# A minibinder against ribonuclease VapC

Target, ribonuclease VapC from Alphaproteobacteria: MRTAFDTNVLIRFFVTDDPAQSEIARLELEGAERLILSITALCEFVWVLGRRYKVPRAEIAEKLRILIEVDKAEFDRGAVEAGLEIMDAGGDFADGVIAFQARDQDAELLVSFDRGAVKRLKTLGQNARLAGTTDT

Starting binder, 81 residues: MKFSSIKDEFFVLFFRFMSKYTEEYGDSLFDEAYELYQLMKENLNDEDFEELTEAMYENADDDDKVFEYFKEFVRKKKEEQ

In silico complex, binder last:
């Protein structure tokens, strides 16, 4: 069966503060023929792990890499890899996803009010500028 | 690859916003923001997500205004039910 999981199931697989829930999550993930990982569920996963469970950015990225290396996982690889790239540079997963989506739609420039996001995208060689400026 | 729906587009933008907003205001805001997310998932349709997405772009320079707008929007939507 092609199964989409809510974020709490994905979190329980990695966070073992409730062993009964973790075992249920493991059985559900193992029982699915295909794992459907929506970009919304992955963004929620990152946010909850970081804010609720205080997992460091590098460890969240590691957990995402484990998820996407599962052979039966289905997800937007371009978007997820772009998100991971931004996380490795110290930024937010969703910024990478948004930048990827813009590039995938043939945007030549990303304009943003977020100074940190613009700086990180430029460091990665992407065309971005701060809103209200002409600097590149 | 473009977003498959306006709902997915909105929530990616929402999580970008919330990641920065909750970091700035600390842990005390997380529970409120997470509840807001759940209420949006449960109560909003595609037209609502389009309107909220436009509001985010129109108010990109004032995060407090955006967050209050989200809360008011959901509250009004629930009152219609």
């Amino acid at each position: 069966m092609r199964t989409a999981f809510d974020t709490n199931v994905l979190i329980r697989f990695f966070v073992t503060d409730d062993p009964a829930q973790s075992e249920i999550a493991r059985l559900e993930l193992e029982g699915a023929e295909r794992l459907i990982l929506s970009i919304t569920a992955l963004c929620e996963f990152v946010w909850v792990l970081g804010r609720r469970y205080k997992v460091p950015r590098a460890e969240i990225a590691e957990k995402l890499r484990i998820l996407i290396e599962v052979d039966k996982a289905e997800f937007d690889r371009g978007a997820v890899e772009a998100g991971l790239e931004i996380m490795d540079a110290g930024g937010d997963f969703a910024d990478g996803v948004i930048a990827f989506q813009a590039r995938d739609q043939d945007a030549e420039l990303l304009v943003s009010f977020d100074r940190g996001a613009v700086k990180r995208l430029k460091t990665l060689g992407q065309n971005a500028r701060l809103a209200g400026t002409t600097d590149t | 690859m473009k977003f498959s729906s306006i709902k997915d587009e909105f929530f990616v933008l929402f999580f970008r916003f919330m990641s920065k907003y909750t970091e700035e205001y600390g842990d005390s805001l997380f529970d409120e923001a997470y509840e807001l997310y759940q209420l949006m998932k449960e109560n909003l349709n595609d037209e609502d997500f389009e309107e909220l997405t436009e509001a985010m772009y129109e108010n990109a320079d004032d995060d407090d205004k955006v967050f209050e707008y989200f809360k008011e929007f959901v509250r009004k939507k629930k009152e219609e039910q």

The target site was mostly helical, with a nonpolar patch (I39, C43, V97, I98), an acidic cluster (D92, D95, D114), and a stretch running from E44 and W47 to the basic R51, R52 and K54. The binder met it mainly through helices 1 and 2. All structures and binding outcomes here were computed, not measured. Each step was made on the best design so far, called the reference, and compared with it.

## Helix 1 and its flanking loops

Step 1 was F3->Y + R16->Y + D27->G. F3 had touched target I39, V97 and Q101, while R16 had formed a salt bridge with target D95, and D27 with target R51 and K54. Under these substitutions, predicted affinity moved downward. Y16 hydrogen-bonded to target S112 and the D114 backbone, Y3 kept only target Q101, and G27 had no lasting partner. The new bonds probably did not repay the lost charge pairs.

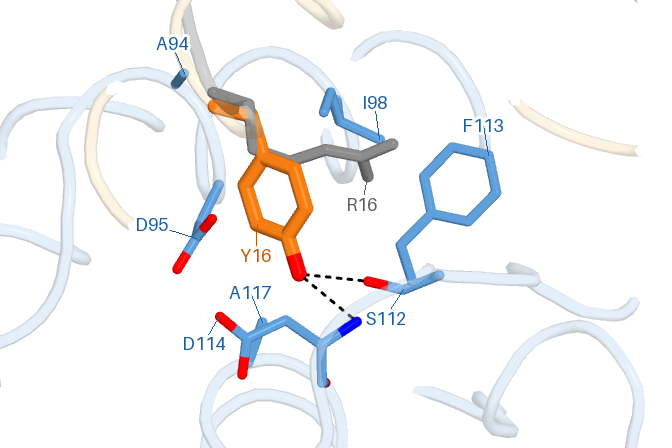
R16->Y near target D95, I98, S112 and D114, with the old side chain gray, the new one orange and target residues blue. Each close-up shows one of several predicted models, with close polar atoms joined by dashes; some don't hold up in repeat predictions, and the text doesn't count them.

Step 2 was D8->H + F15->A + K20->R. D8 had hydrogen-bonded to target T40, F15 had lain against target C43, E44 and W47, and K20 had paired with target D95 and D114. The bottom line was much poorer predicted binding. The binder could not be placed reliably; removal of the central F15 ring was a plausible cause, though not isolated.

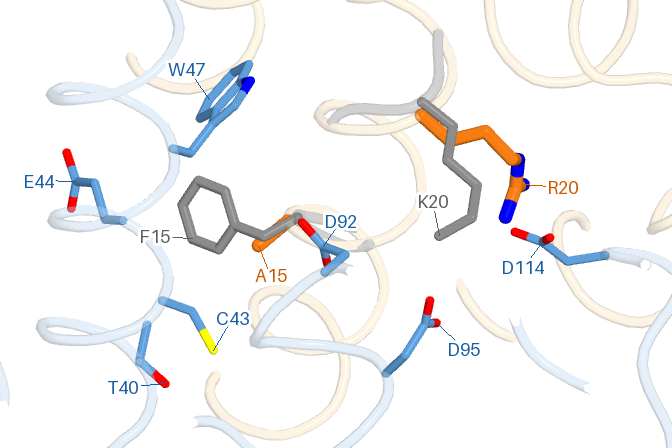
F15->A and K20->R with target C43, E44, W47, D95 and D114.

Step 3 was V12->A + S19->N + A33->G. V12 had contacted the target's nonpolar patch, S19 had hydrogen-bonded to target D92, and A33 had touched target W47. With these in place, the modelled binder appeared to match the reference, which was retained. A12 kept only target I98, while N19 rested against target W47 and D92, so losses and gains may have balanced.

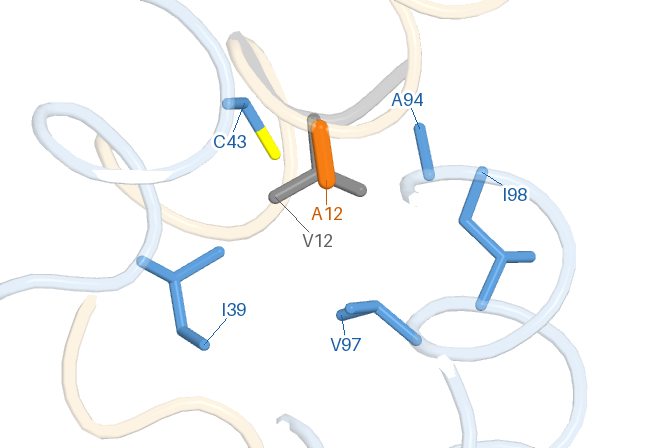
V12->A beside target I39, C43, V97 and I98.

Step 4 logged F11->L + V12->M + Y34->R. F11 had touched target T40 and V12 the nonpolar patch; Y34 had hydrogen-bonded to target E44 and lain against W47, V48 and R52. Predicted affinity for the target worsened. R34 formed a salt bridge with target E44 and M12 reached target A94, but binder D8 lost its bond to target T40. The longer methionine may have shifted helix 1.

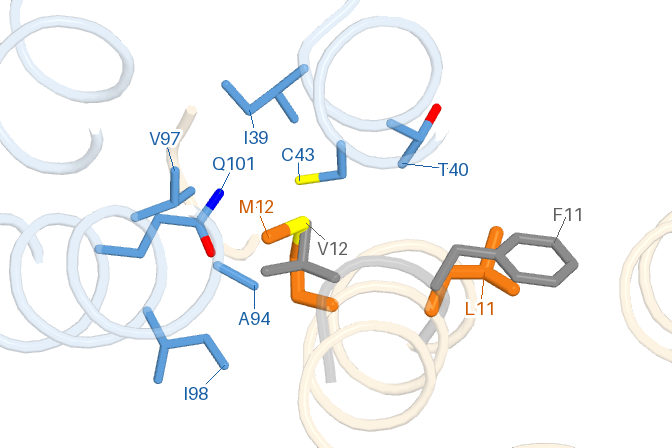
V12->M and F11->L near target T40, C43, A94 and V97.

Step 5 altered the binder by R16->Y + S19->A + D27->W. The old residues had made polar contacts with target D95, D92 and the R51/K54 pair, respectively. The binder's computed grip was greatly loosened. No trustworthy arrangement emerged, perhaps because charge pairing was removed at both the acidic and basic parts of the site.

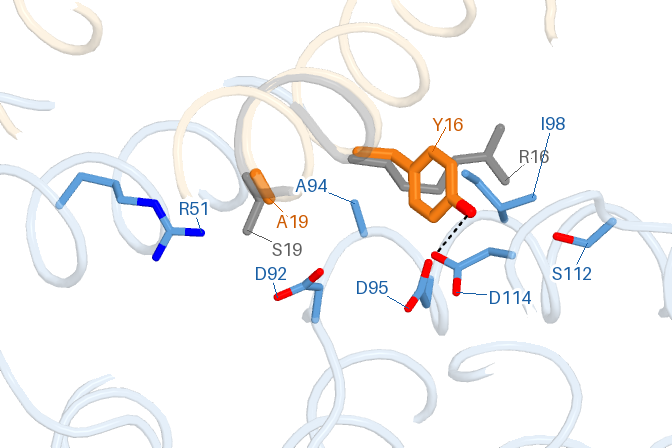
R16->Y and S19->A near target R51, D92, D95 and D114.

Step 6 was M1->N + D8->W + F15->H. M1 had contacted target D76 and D104, D8 target T40, and F15 target C43, E44 and W47. Under these substitutions, expected affinity moved downward. N1 disengaged, W8 spread over target I39, T40, V97 and Q101 without the hydrogen bond, and H15 kept the old ring's neighbours. The smaller, more polar histidine may have suited that surface less well.

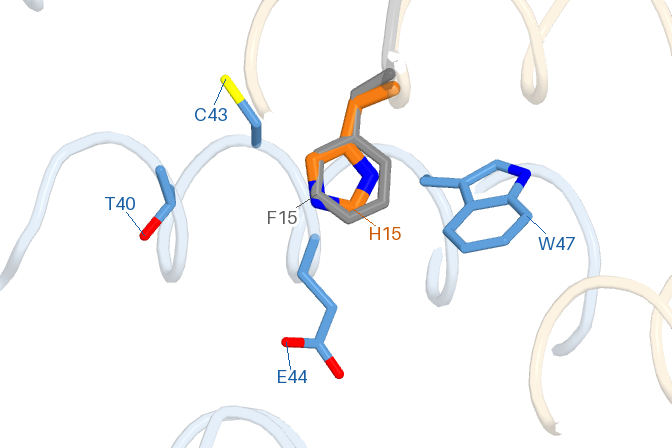
F15->H against target C43, E44 and W47.

Step 7 was F11->Y + E23->N + A33->S. F11 had touched target T40, E23 had grazed target R51, and A33 had met target W47. With these in place, the binder was predicted to match the reference, and they were not kept. Y11 and S33 preserved the packing, and N23 hydrogen-bonded to target R51, possibly offsetting polar contacts lost by binder K20 and Y34.

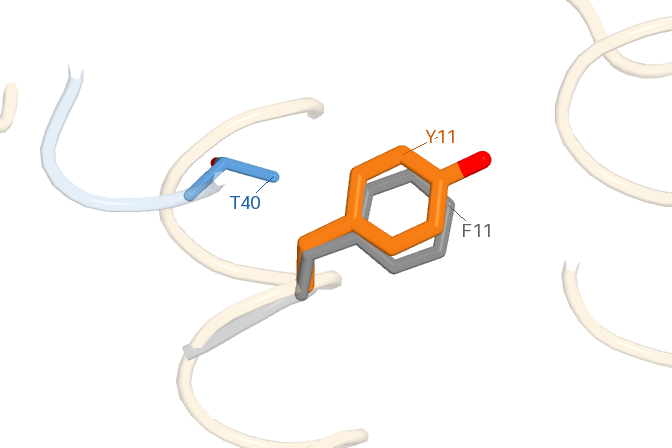
F11->Y beside target T40.

## The acidic cluster and the helix 2 face

Step 8 logged K2->S + R16->K + S19->N. K2 had only brushed target Q101, D104 and Q105, R16 had paired with target D95 and touched I98, and S19 had bonded to target D92. Predicted affinity for the target improved, and this design became the reference.

K16 formed salt bridges with target D95 and D114, while binder K20 gave up its bridge to D95. N19 lay against target W47 and hydrogen-bonded to R51 and D92, and the S2 backbone bonded to target D104. Lysine may have fitted between the carboxylates better than arginine, although no substitution was tested alone.

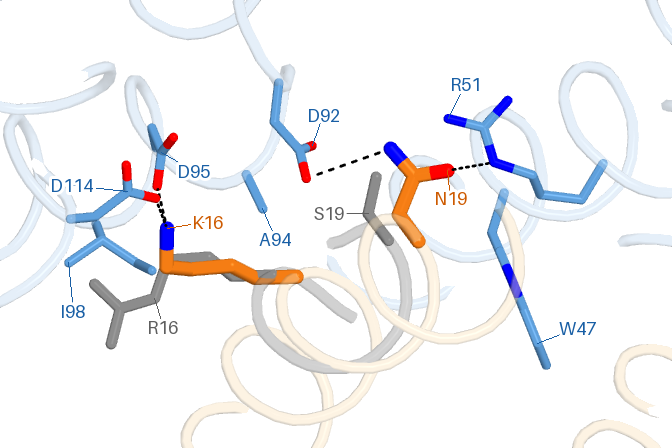
R16->K and S19->N with target W47, R51, D92, D95 and D114.

Step 9 was V12->W + K16->N + Y34->L. V12 had touched target V97 and I98, K16 had bridged target D95 and D114, and Y34 had bonded to target E44. The altered binder's modelled grip was far looser. It found no dependable placement, plausibly because tryptophan crowded the nonpolar patch while the other substitutions removed polar anchors.

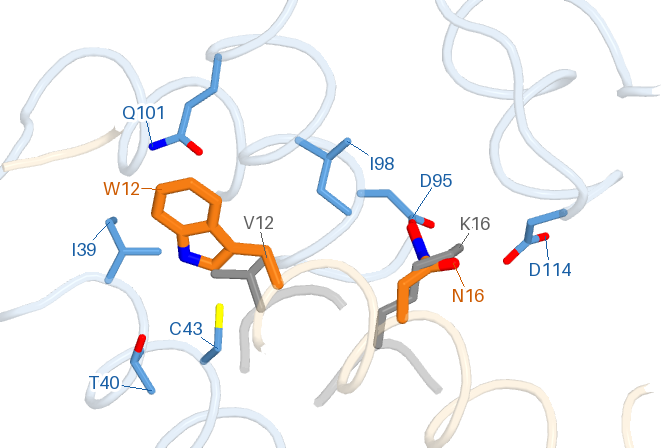
V12->W and K16->N near target I39, C43, D95, I98 and D114.

Step 10 was K16->G + D31->E + Y34->L. K16 had paired with target D95 and D114, D31 with target R52, and the Y34 hydroxyl with target E44. Under these substitutions, computed affinity moved downward. E31 kept its salt bridge, but G16 merely skimmed target D92 and A94, and L34 touched target E44, W47 and V48 without a hydrogen bond. The missing charge and hydroxyl were the likely costs.

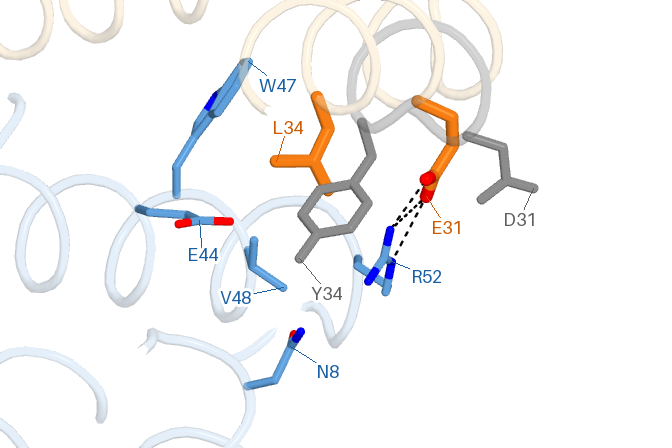
Y34->L and D31->E with target E44, W47, V48 and R52.

Step 11 was S2->A + F15->Y + D31->Y. S2 had bonded through its backbone to target D104, F15 had covered target C43, E44 and W47, and D31 had paired with target R52. The bottom line was far poorer expected binding. A2 lost the bond, Y31 touched target R52 without a charge pair, and Y15 added target T40. A hydroxyl may have fitted badly there, since binder F11 and V12 also lost packing.

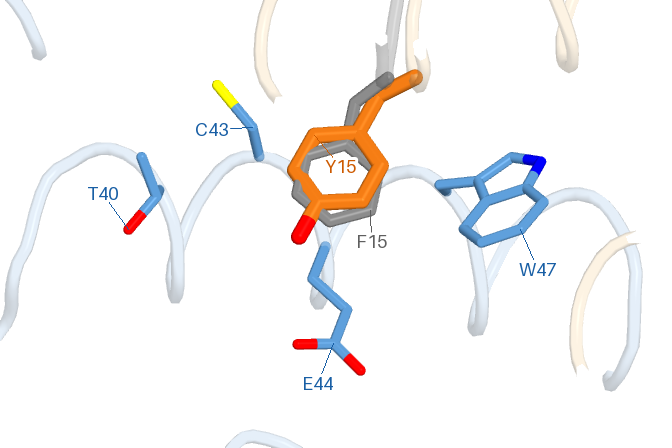
F15->Y against target T40, C43, E44 and W47.

Step 12 was S2->Q + K16->M + Y34->I. S2 had contacted target D104 and Q105, K16 target D95 and D114, and Y34 target E44, W47 and V48. With these in place, the binder was predicted to underperform the reference by a wide margin. Q2 kept its contacts, but M16 touched only target I98, and I34 only target W47. Nonpolar side chains apparently could not replace the partners of the target's carboxylates.

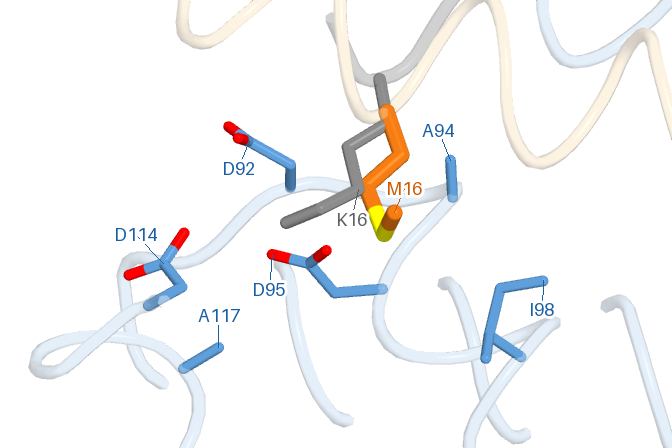
K16->M near target D95, I98 and D114.

## Around target W47 and R51

Step 13 logged K7->M + T22->G + A33->G. K7 had made no persistent contact, while T22 and A33 had touched target W47, T22 with a hydrogen bond. Predicted affinity for the target improved, and all three substitutions entered the reference.

M7 stayed off the target, the G22 backbone bonded to target R51, G33 scarcely reached target W47, and binder Y37 gained target T40. Removing side chains may have let the helices settle around the tryptophan. The contacts did not fully explain the gain, and A33->G had also been part of the neutral step 3.

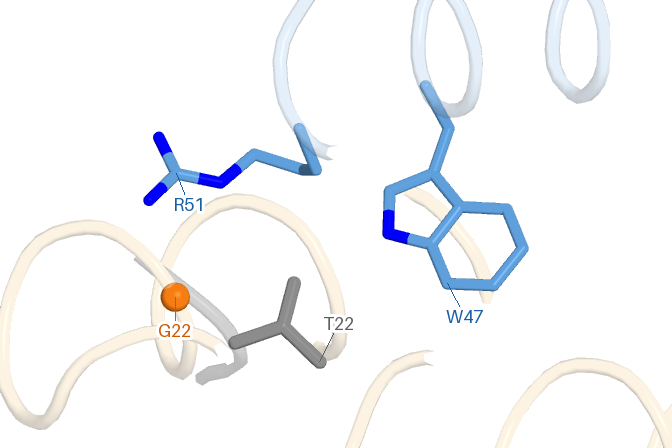
T22->G beside target W47 and R51.

Step 14 altered the binder by F3->R + N19->V + G22->H. In this reference, F3 had touched target I39 and D76, N19 target W47, and the G22 backbone target R51. The predicted grip was sharply loosened. R3 left the target, V19 contacted target R51 and D92, and H22 met target W47 and R51. Bulk at 22 or loss of the amide at 19 might have mattered, but the contacts did not account for so large a drop.

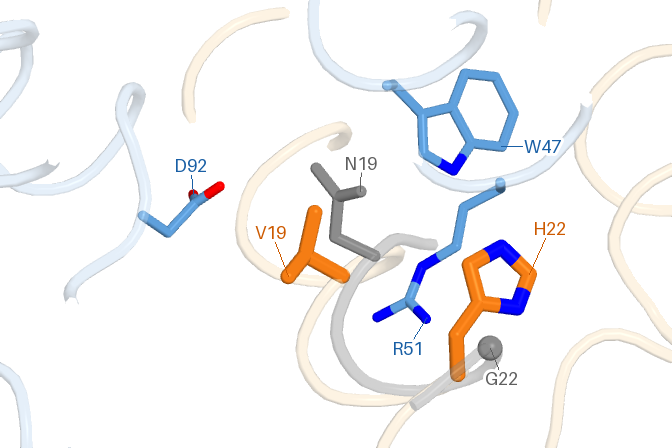
N19->V and G22->H with target W47, R51 and D92.

## The helix 1 face and the N-terminal loop

Step 15 was F11->I + V12->Y + Q38->R. F11 had touched target T40, V12 had sat against target A94, V97 and I98, and Q38 had grazed target E44. Under these substitutions, predicted affinity moved steeply downward. The complex was too uncertain to assign contacts. As in step 9, an aromatic ring at 12 was probably too large.

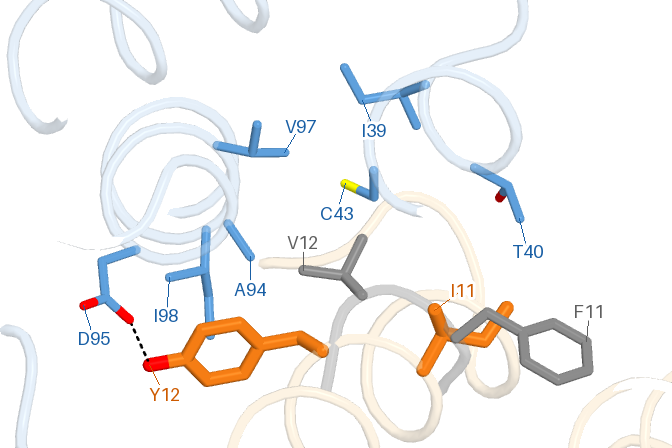
V12->Y and F11->I near target T40, A94, V97 and I98.

Step 16 was F15->K + K16->N + D27->S. F15 had covered target C43, E44 and W47, K16 had paired with target D95 and D114, and D27 with target R51 and K54. The bottom line was much poorer computed binding. No convincing binding mode remained, presumably because aromatic packing and salt bridges were removed together.

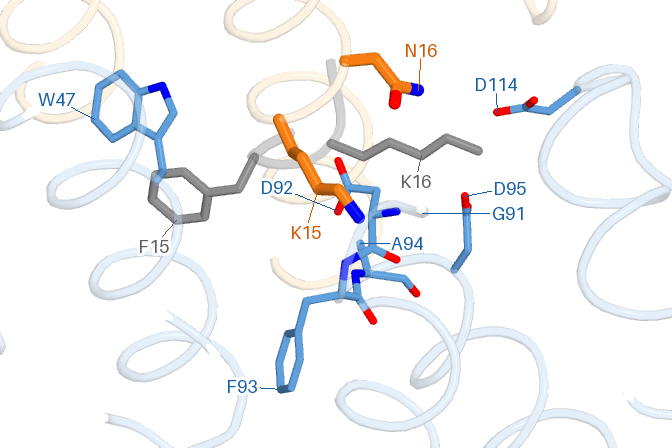
F15->K and K16->N, laid onto the earlier design's pose, near target W47, D92, D95 and D114.

Step 17 was D8->W + G33->D + Y37->T. D8 had hydrogen-bonded to target T40 and Y37 to target E44, while G33 had just reached target W47. With these in place, the modelled binder appeared to fall far short of the reference. Its position on the target was unresolved. Because W8 had allowed a defined complex in step 6, suspicion fell more on the charge at 33 or the missing ring at 37.

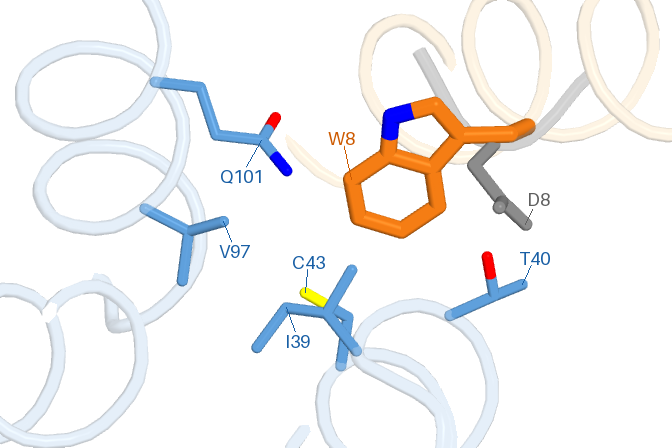
D8->W near target I39, T40, V97 and Q101.

Step 18 logged M1->Q + F3->H + Y57->A. M1 had brushed target D76 and Y57 target F113, while F3 had rested on target I39 and D76. Predicted affinity for the target was roughly maintained, and the reference stood. Q1 and A57 had no stable partners and H3 only grazed target D104, suggesting that these peripheral contacts contributed little.

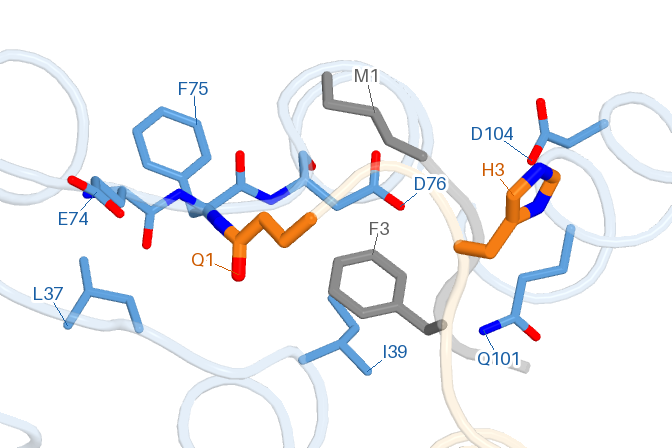
F3->H and M1->Q near target I39, D76 and D104.

## The whole interface

The best design came from step 13 and carried K2->S + K7->M + R16->K + S19->N + T22->G + A33->G. It was predicted to bind far better than the start, with a confidently modelled interface.

Final binder: MSFSSIMDEFFVLFFKFMNKYGEEYGDSLFDEGYELYQLMKENLNDEDFEELTEAMYENADDDDKVFEYFKEFVRKKKEEQ

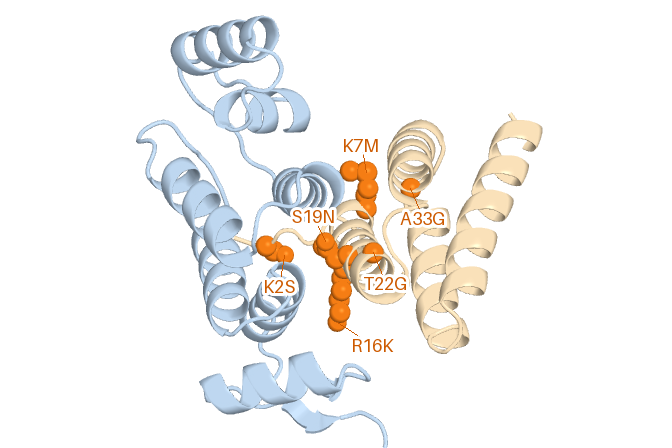
The final complex, with the target pale blue, the binder pale orange and side chains that differ from the start as orange spheres.

Since substitutions always came in groups, preferences at single positions remained inferences. On binder helix 1, the predictions favored a small nonpolar residue at 12 against target V97 and I98, phenylalanine at 15 against target C43, E44 and W47, and lysine at 16 between target D95 and D114. Binder M18, N19 and F30 surrounded target W47, with glycines at 22 and 33 leaving room nearby.

Around this core, the predictions favored tyrosines at binder 34 and 37 bonding to target E44, and aspartates at 8 for target T40, at 27 for target R51 and K54, and at 31 for target R52. Binder positions 1, 3 and 57 seemed less demanding. The predictions disfavored large residues at 12, every replacement tried for F15 or Y34, loss of charge at 16 or 27, and bulk at 22 or charge at 33 beside target W47.